The starting design was a 65-residue minibinder that laid two helices against a helical face of arabinose 5-phosphate isomerase KdsD and extended an acidic C-terminal tail across the neighbouring strands and loops.

Target sequence: MKTLKQILDSKGGVLATVAPDDSVFKALQVMAERNVGAVLVVDQNRLLGIFSERDYARKVSLLDKSSRDTQVCEIMSNKVLYVTPDQTVDECMAIMTERHFRHLPVLNEQHELLGIVSIGDVVKETISEQQFIIQQMEKYIAG

Starting binder sequence: GPPSSASSFARSAEARRLARQLAELVEYRRRRGLTRTARLLSELLALFTSEDGGDYDDFAAEEEQ

Computed backbone of the complex, before any changes:
Amino acid sequence: MKTLKQILDSKGGVLATVAPDDSVFKALQVMAERNVGAVLVVDQNRLLGIFSERDYARKVSLLDKSSRDTQVCEIMSNKVLYVTPDQTVDECMAIMTERHFRHLPVLNEQHELLGIVSIGDVVKETISEQQFIIQQMEKYIAG
Amino acid sequence: GPPSSASSFARSAEARRLARQLAELVEYRRRRGLTRTARLLSELLALFTSEDGGDYDDFAAEEEQ
């Protein structure tokens, strides 16, 4: 059974992050550069919140606020459900299905951001693990 | 949403392949009488293939009206 740390180690990639006092405009630039719909708000490696295109539309654009004059910490989502690197893929799958989330940040005991696990990562690992077991059983039986 | 690029199309094709493989795994467990675990994987499949949220990434944030 793989841990979430092992999943993060195998997937690689650079996280899309901004500082809490960065402007909304900066956050939008990062989203565009990284081709993602959300950025993580991080201070000294600690996760403070999440800012998304949905937040922009609802909390900035519709309220006629300036993206250059608004800081992400003013409008970010700061109640964030997370998982830990020692948790297993099965535990992560249970949380995703129960709570209906497709992405979960992985934080260590110091609340430092280690990465993001997606539902795609969980699906890939679940399939790979089960297919390997089935293939070993088929080889053993078939001879 | 409408298709926008070759990268988007390739990701969609991989997503469909994974969904098919997961569905086969659900059926395999049902045929073996593993009803509880088949149900859990079926719930994962439903979430993975859901079109809820469109093109936006949903993070685990409590965002309430």
């Amino acid at each position: 059974m793989k841990t979430l740390k092992q999943i993060l180690d195998s997937k690689g990639g650079v996280l899309a992050t901004v500082a809490p006092d960065d402007s909304v405009f900066k956050a939008l630039q990062v989203m565009a550069e990284r081709n993602v719909g959300a950025v993580l708000v991080v201070d000294q490696n600690r996760l403070l919140g999440i800012f998304s295109e949905r937040d922009y539309a609802r909390k900035v654009s519709l309220l006629d606020k300036s993206s250059r004059d608004t800081q992400v910490c003013e409008i970010m989502s700061n109640k964030v459900l997370y998982v830990t690197p020692d948790q297993t893929v099965d535990e992560c799958m249970a949380i995703m299905t129960e709570r209906h989330f497709r992405h979960l940040p992985v934080l260590n005991e110091q609340h430092e951001l280690l990465g993001i696990v997606s539902i795609g990562d969980v699906v890939k690992e679940t399939i790979s693990e089960q297919q390997f077991i089935i293939q070993q059983m088929e080889k053993y039986i078939a001879g | 949403g409408p298709p926008s690029s070759a990268s988007s199309f390739a990701r969609s094709a991989e997503a469909r392949r994974l969904a098919r493989q997961l569905a086969e795994l659900v059926e395999y467990r049902r045929r073996r009488g593993l009803t509880r675990t088949a149900r859990l994987l079926s719930e994962l499949l439903a979430l993975f293939t859901s079109e809820d949220g469109g093109d936006y990434d949903d993070f685990a944030a409590e965002e309430e009206q």

All structures were predicted, and every binding outcome was calculated from those modelled interfaces rather than measured.

On the binder's first helix, Leu18, Gln21 and Leu22 gathered around target Ile127, Leu25 and Tyr28 lay further along the same target helix, and Glu14 formed a salt bridge with target Lys124. From the second helix, Leu44, Leu47 and Phe48 covered a largely hydrophobic target patch that included Met93, Met96, Ile119 and Val123. In the tail, Phe59 rested on the target's strands, while Ala60 and Glu62 made backbone hydrogen bonds. Each trial mutated the best design so far, termed the parent sequence, and was compared with it.

In the first trial, Leu25→Pro and Glu63→Ile were predicted to diminish binding greatly. Leu25 had touched target Gln130, and Glu63 in the tail had sat near the like charge of target Asp55. The variant could not be placed reliably. Proline lacks a backbone amide hydrogen and may have disrupted the first helix, outweighing any relief of repulsion.

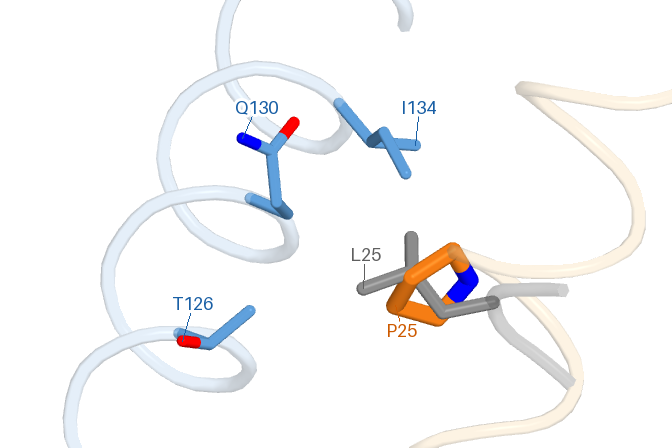
Leu25→Pro laid onto the parent pose, with the old side chain gray, the new one orange, and target Thr126, Gln130 and Ile134 blue. These views use one predicted model apiece and draw its polar contacts as dashes; the discussion ignores those that don't recur across predictions.

The second trial, Leu22→Phe with Tyr56→Trp, was strongly disfavored by the calculation. Phe22 retained target Val123 and Ile127 and reached Thr126, but binder Leu44 lost target Val122, and the tryptophan gave up the tyrosine's contact with target Glu53. The bulkier ring at position 22 may have disturbed the packing nearby.

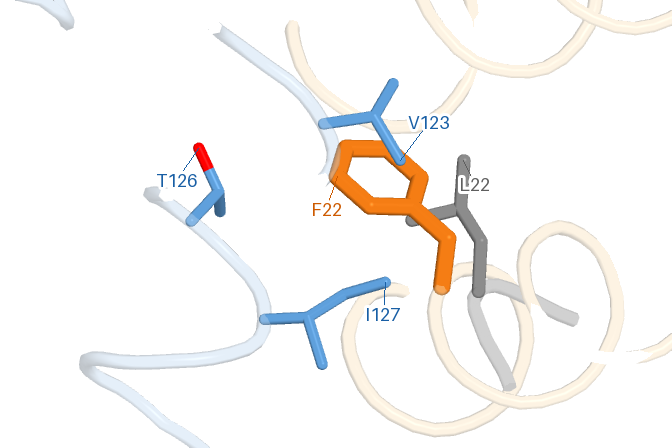
Leu22→Phe beside target Val123, Thr126 and Ile127.

With Leu22→Gln and Phe59→Tyr in the third trial, predicted affinity decreased sharply, and no dependable complex emerged. Both mutations brought polar groups to mostly nonpolar target surfaces: Val123 and Ile127 for position 22, and Ala38, Leu40, Ile50 and Ile116 for position 59. Burying those groups without hydrogen-bond partners would probably be costly.

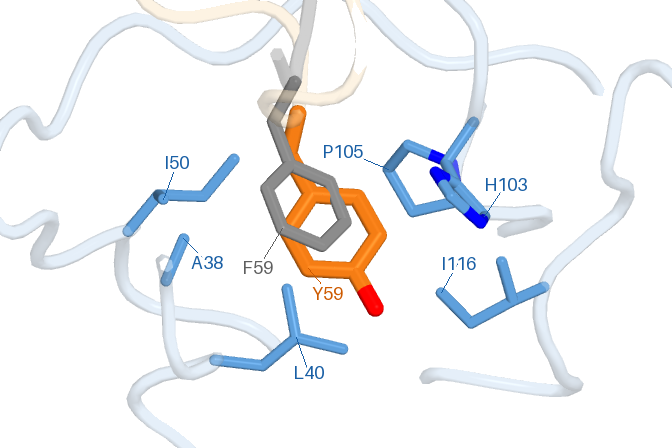
Phe59→Tyr among target Ala38, Leu40, Ile50, His103 and Ile116.

The fourth trial combined Leu25→Ala with Leu47→Phe and left predicted binding essentially unchanged. Alanine still met target Gln130, while Phe47 kept the leucine's contacts and added target Thr97 and Phe101. Binder Asp58, however, lost its backbone hydrogen bond to target His103. The site around position 47 appeared to have room for an aromatic ring, but the pair was not retained.

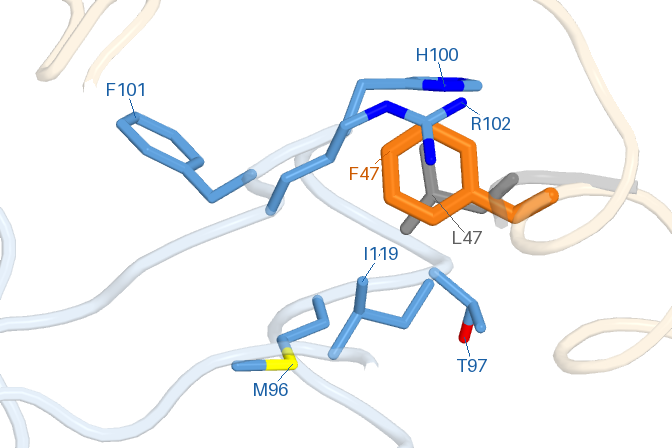
Leu47→Phe with target Met96, Thr97, His100, Phe101, Arg102 and Ile119.

Gln21→Phe and Leu47→Ile, in the fifth trial, were expected to reduce affinity severely. Gln21 had lain on target Ile127, and Leu47 between target Met96, His100, Arg102 and Ile119. A β-branched side chain might fit that site poorly, but the modelled placement was too uncertain to implicate either mutation.

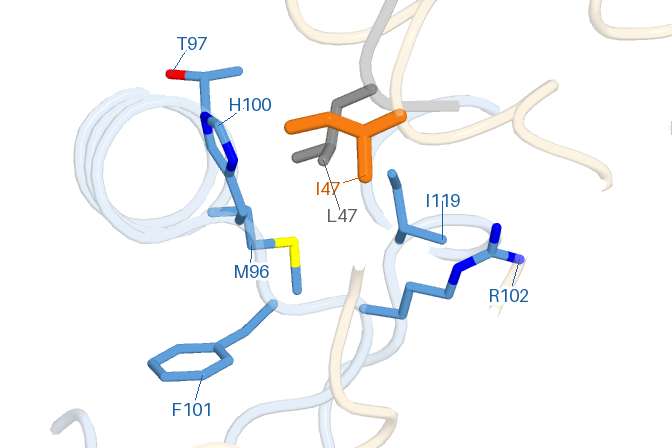
Leu47→Ile near target Met96, His100, Arg102 and Ile119.

In the sixth trial, Phe48→Ala and Glu63→Ile made predicted binding much weaker, leaving no well-defined binding mode. Alanine removed the ring that had covered target Ile119 and Val123, a plausible loss of hydrophobic burial. Because Glu63→Ile had also appeared in the first trial, a penalty from the tail could not be excluded.

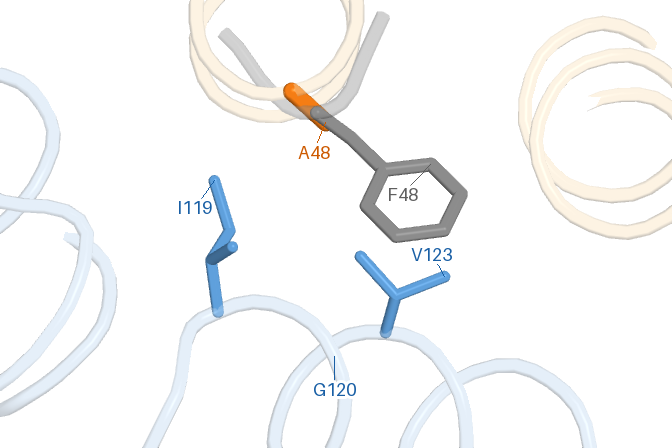
Phe48→Ala opposite target Ile119, Gly120 and Val123.

The seventh trial introduced Phe59→Ile and Glu63→Asp, and predicted affinity stayed about level. Isoleucine kept only Ile50 of the ring's target partners, while the shorter Asp63 no longer stayed near target Asp55. Reduced repulsion may have offset reduced packing, or neither may have mattered much. The starting design remained the parent sequence.

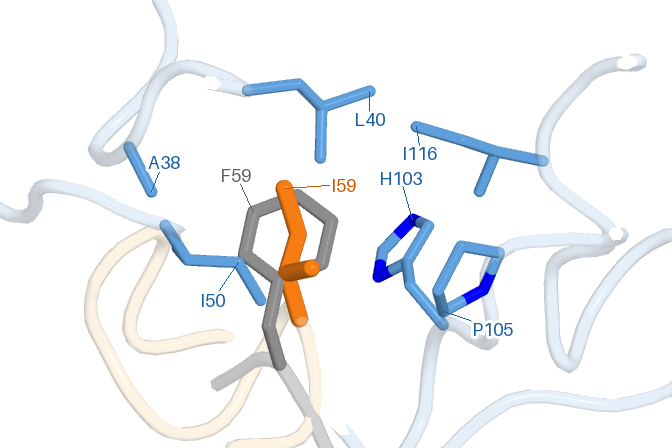
Phe59→Ile with target Ala38, Leu40, Ile50, His103 and Ile116.

In the eighth trial, Ser7→Arg and Phe59→Ile were predicted to boost binding, and this variant became the parent sequence. Position 7, in the first helix, had no persistent target contact before or after. Ile59 lay against target His103 and Ile116 in a shifted pose, in which binder Asp55 gained a backbone hydrogen bond with target His100 and contact with Phe101, and binder Tyr56 reached target Ile50. These gains may have outweighed contacts lost by binder Asp58 and Ala60, although neither mutation could be credited alone.

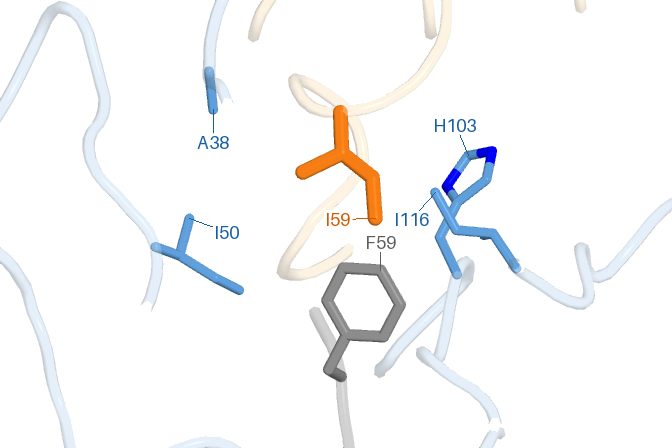
Phe59→Ile near target Ala38, Ile50, His103 and Ile116, with the old binder laid onto the new pose.

The ninth trial, Gly54→Pro with Tyr56→Asp, was disfavored by the calculation. Gly54 had only grazed the target, but Tyr56 had nestled among target Ile50, Val80, Leu81, Phe101, His103 and Pro105, hydrogen bonding to the Leu81 backbone. Neither replacement held a contact, and the binder shifted, releasing its Asp55 from target His100 and Phe101. A short carboxylate was probably a poor substitute in so nonpolar a pocket.

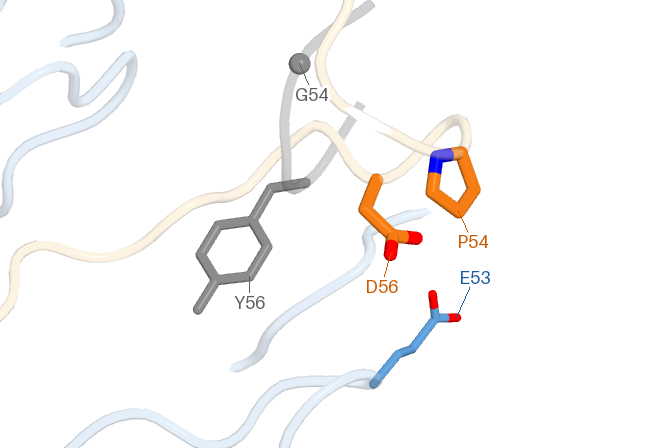
Tyr56→Asp and Gly54→Pro with target Glu53, the old binder overlaid on the new pose.

Predicted affinity decreased with Gly54→Tyr and Ile59→Asn in the tenth trial. Tyr54 merely brushed target His103, and Asn59 exchanged the isoleucine's packing against target His103 and Ile116 for a hydrogen bond to Ser77. As the pose moved, binder Asp55 again lost its hold and Tyr56 lost target Val80, suggesting that the new polar contact did not compensate.

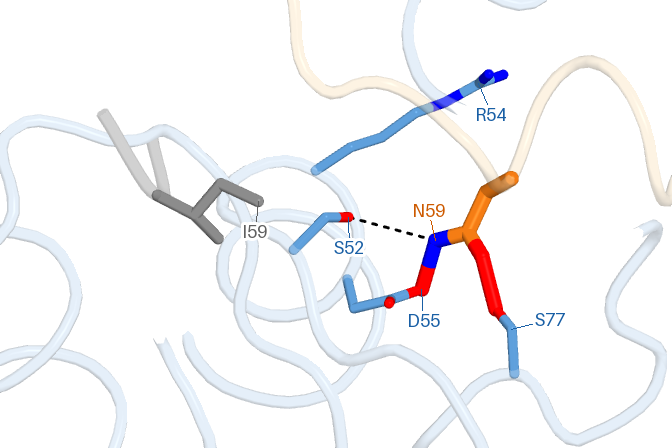
Ile59→Asn near target Ser52, Arg54, Asp55 and Ser77, with the old binder superposed on the new pose.

The eleventh trial paired Tyr56→Asp with Ala61→His and was expected to reduce affinity. Asp56 formed a salt bridge with target Arg102, and His61 lay against target Ser77, whereas alanine had made only glancing contacts. The tyrosine's packing was gone, however, and binder Asp55 and Asp57 lost contacts as the pose changed. The salt bridge apparently could not replace the aromatic anchor.

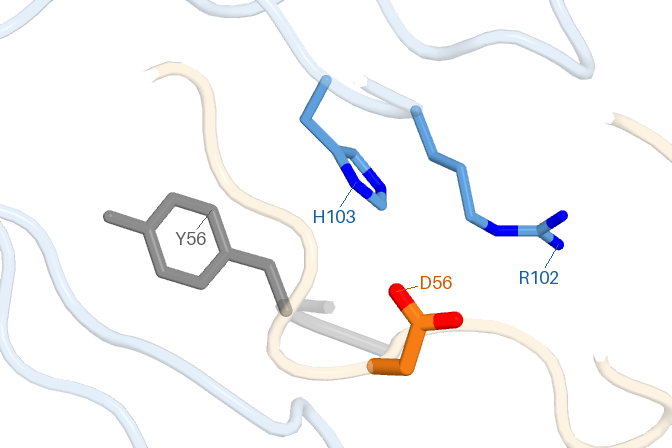
Tyr56→Asp beside target Arg102 and His103, with the old binder laid onto the new pose.

In the twelfth trial, Leu47→Asp and Ala61→His gave weaker predicted binding. Asp47 hydrogen bonded to target His100 but lost Met96 and Ile119, while His61 only skimmed the surface. The binder shifted, and its Ser50 and Asp55 lost their backbone hydrogen bonds. A charge seemed ill suited to the hydrophobic part of the site that leucine had filled.

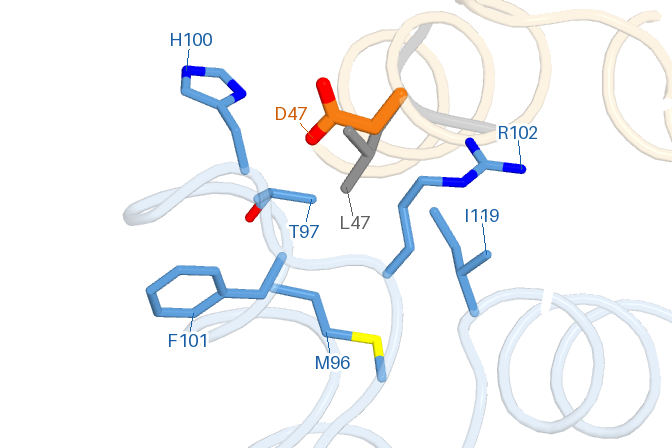
Leu47→Asp among target Met96, His100, Arg102 and Ile119.

Leu47→Gln and Tyr56→His, in the thirteenth trial, were predicted to diminish binding. Glutamine stayed against target His100 and Ile119 and added hydrogen bonds to the Met96 and Phe101 backbone. His56 found no lasting partner, and binder Asp55 disengaged in the altered pose. As with aspartate at position 56, losing the tyrosine's pocket contacts offered a likely explanation.

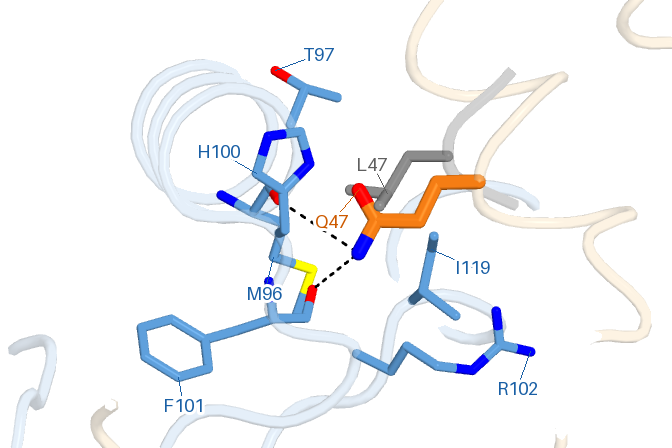
Leu47→Gln with target Met96, His100, Phe101 and Ile119.

The fourteenth trial, Leu25→Ile with Glu64→Asp, was favored by the calculation, and both mutations entered the parent sequence. Ile25 preserved the leucine's contacts with target Ile127 and Gln130 and added Ile134. Nearby, binder Leu22, Leu41 and Leu44 gained target Ile127, Gln130 and Thr126, respectively. Tail position 64 had no stable contact in either form, so closer helix packing was a plausible cause, though the mutations were not tested separately.

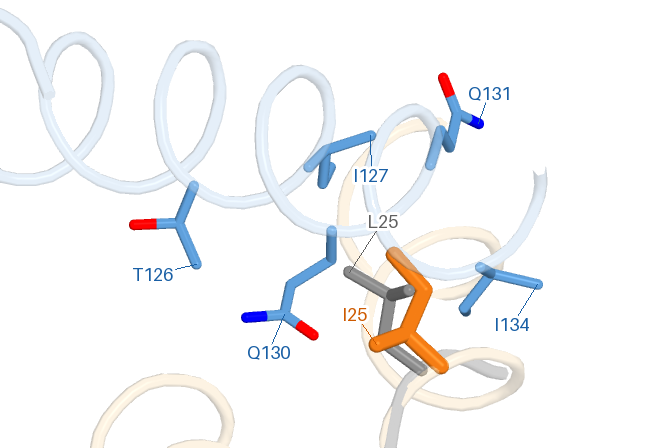
Leu25→Ile against target Ile127, Gln130 and Ile134.

With Leu22→Lys and Leu47→Ser in the fifteenth trial, predicted affinity decreased steeply, and the binder had no trustworthy placement. Lysine put a charge where leucine had met target Val123 and Ile127, and serine was probably too small and polar to span target Met96 and Ile119. Both helices may therefore have lost their footing.

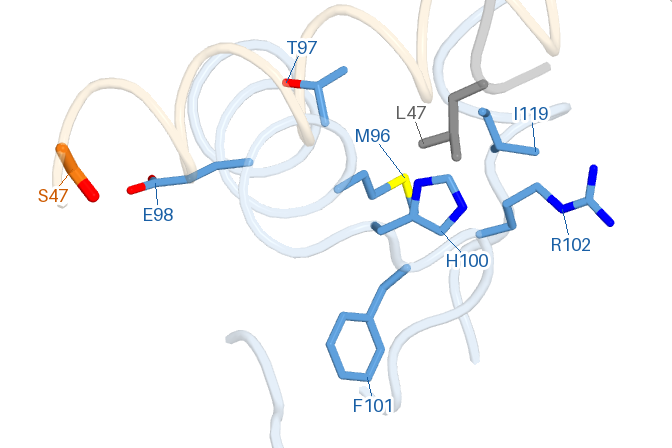
Leu47→Ser laid onto the parent pose near target Met96, His100, Arg102 and Ile119.

In the sixteenth trial, Tyr56→Asp and Ile59→Tyr were expected to reduce affinity. Asp56 abandoned the tyrosine's pocket and scarcely reached target Arg54. Tyr59 gained target Ala38 and Leu40 while losing Ile116, and binder Glu62 formed a salt bridge with target Arg99. Gains further along the tail seemingly did not make up for the loss at position 56.

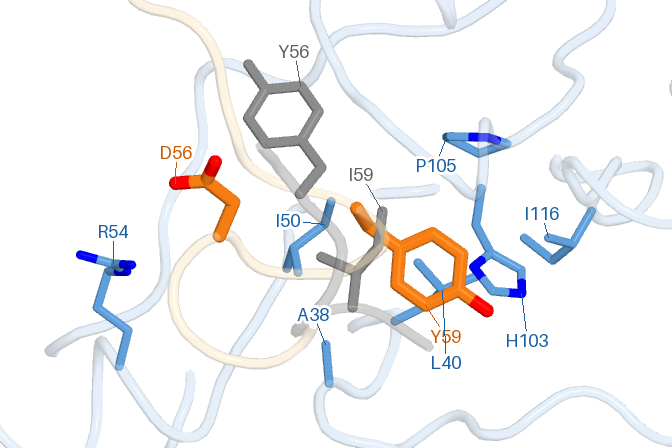
Tyr56→Asp and Ile59→Tyr with target Ala38, Leu40, Ile50, Arg54 and His103, the old binder overlaid on the new pose.

The seventeenth trial introduced Leu22→Arg and Arg29→Asn, and predicted binding was far weaker. No reliable pose was obtained. Arginine presumably suited target Val123 and Ile127 no better than lysine had, and the shorter Asn29 may have been unable to preserve the first helix's hydrogen bond to target Gln130.

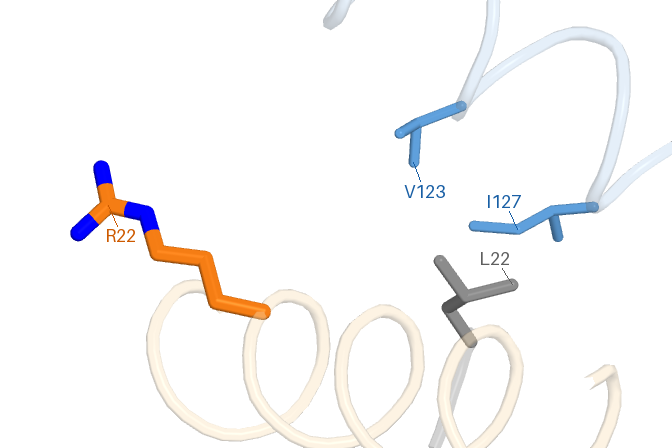
Leu22→Arg laid onto the parent pose beside target Val123 and Ile127.

In the eighteenth trial, Arg32→Tyr and Asp57→Glu were disfavored by the calculation. Tyr32, on the first helix, lost the arginine's faint contacts with target Met137 and Ile141. Asp57 had made a salt bridge with target Arg102 and a hydrogen bond to His103, whereas Glu57 rested on target Ser52. Since the charge was conserved, side-chain length may have mattered here.

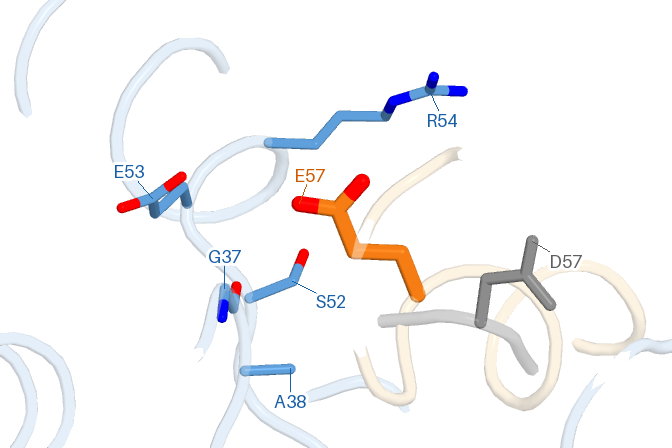
Asp57→Glu near target Gly37, Ala38, Ser52, Glu53 and Arg54, with the old binder laid onto the new pose.

The best design overall came from the fourteenth trial and carried Ser7→Arg, Leu25→Ile, Phe59→Ile and Glu64→Asp. Its modelled interface was confident, and its predicted binding was much stronger than that of the starting design.

Final binder sequence: GPPSSARSFARSAEARRLARQLAEIVEYRRRRGLTRTARLLSELLALFTSEDGGDYDDIAAEEDQ

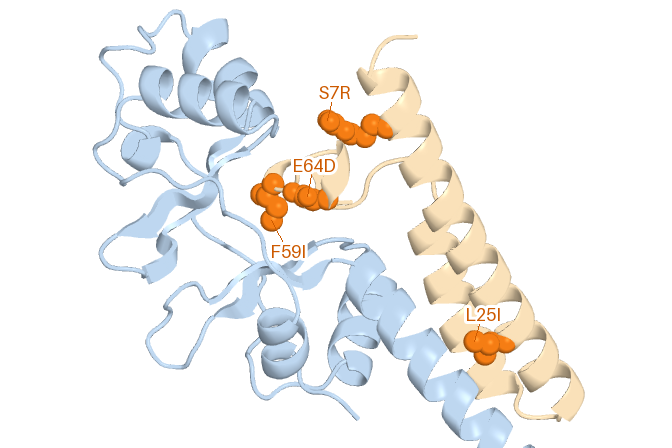
The final complex, with the target pale blue, the binder pale orange, and side chains that differ from the start as orange spheres.

Because mutations always came in pairs, preferences at single positions remained inferences. On the helices, the predictions favored a continuous hydrophobic face: binder Leu22 against target Val123 and Ile127, Ile25 reaching target Ile134, and Leu44, Leu47 and Phe48 around target Ile119. Position 47 accepted leucine or phenylalanine, whereas variants with isoleucine or polar residues there fared worse. So did those with an aromatic, polar or charged residue at 22, proline at 25, or alanine at 48.

In the tail, the predictions favored tyrosine at 56 in the pocket around target Leu81 and Phe101, aspartate at 57 beside target Arg102 and His103, and a hydrophobe such as isoleucine at 59, supported by backbone hydrogen bonds from binder Asp55 and Asp58. They argued against asparagine or tyrosine at 59 and, more broadly, against trading well-packed nonpolar contacts for an extra hydrogen bond or salt bridge.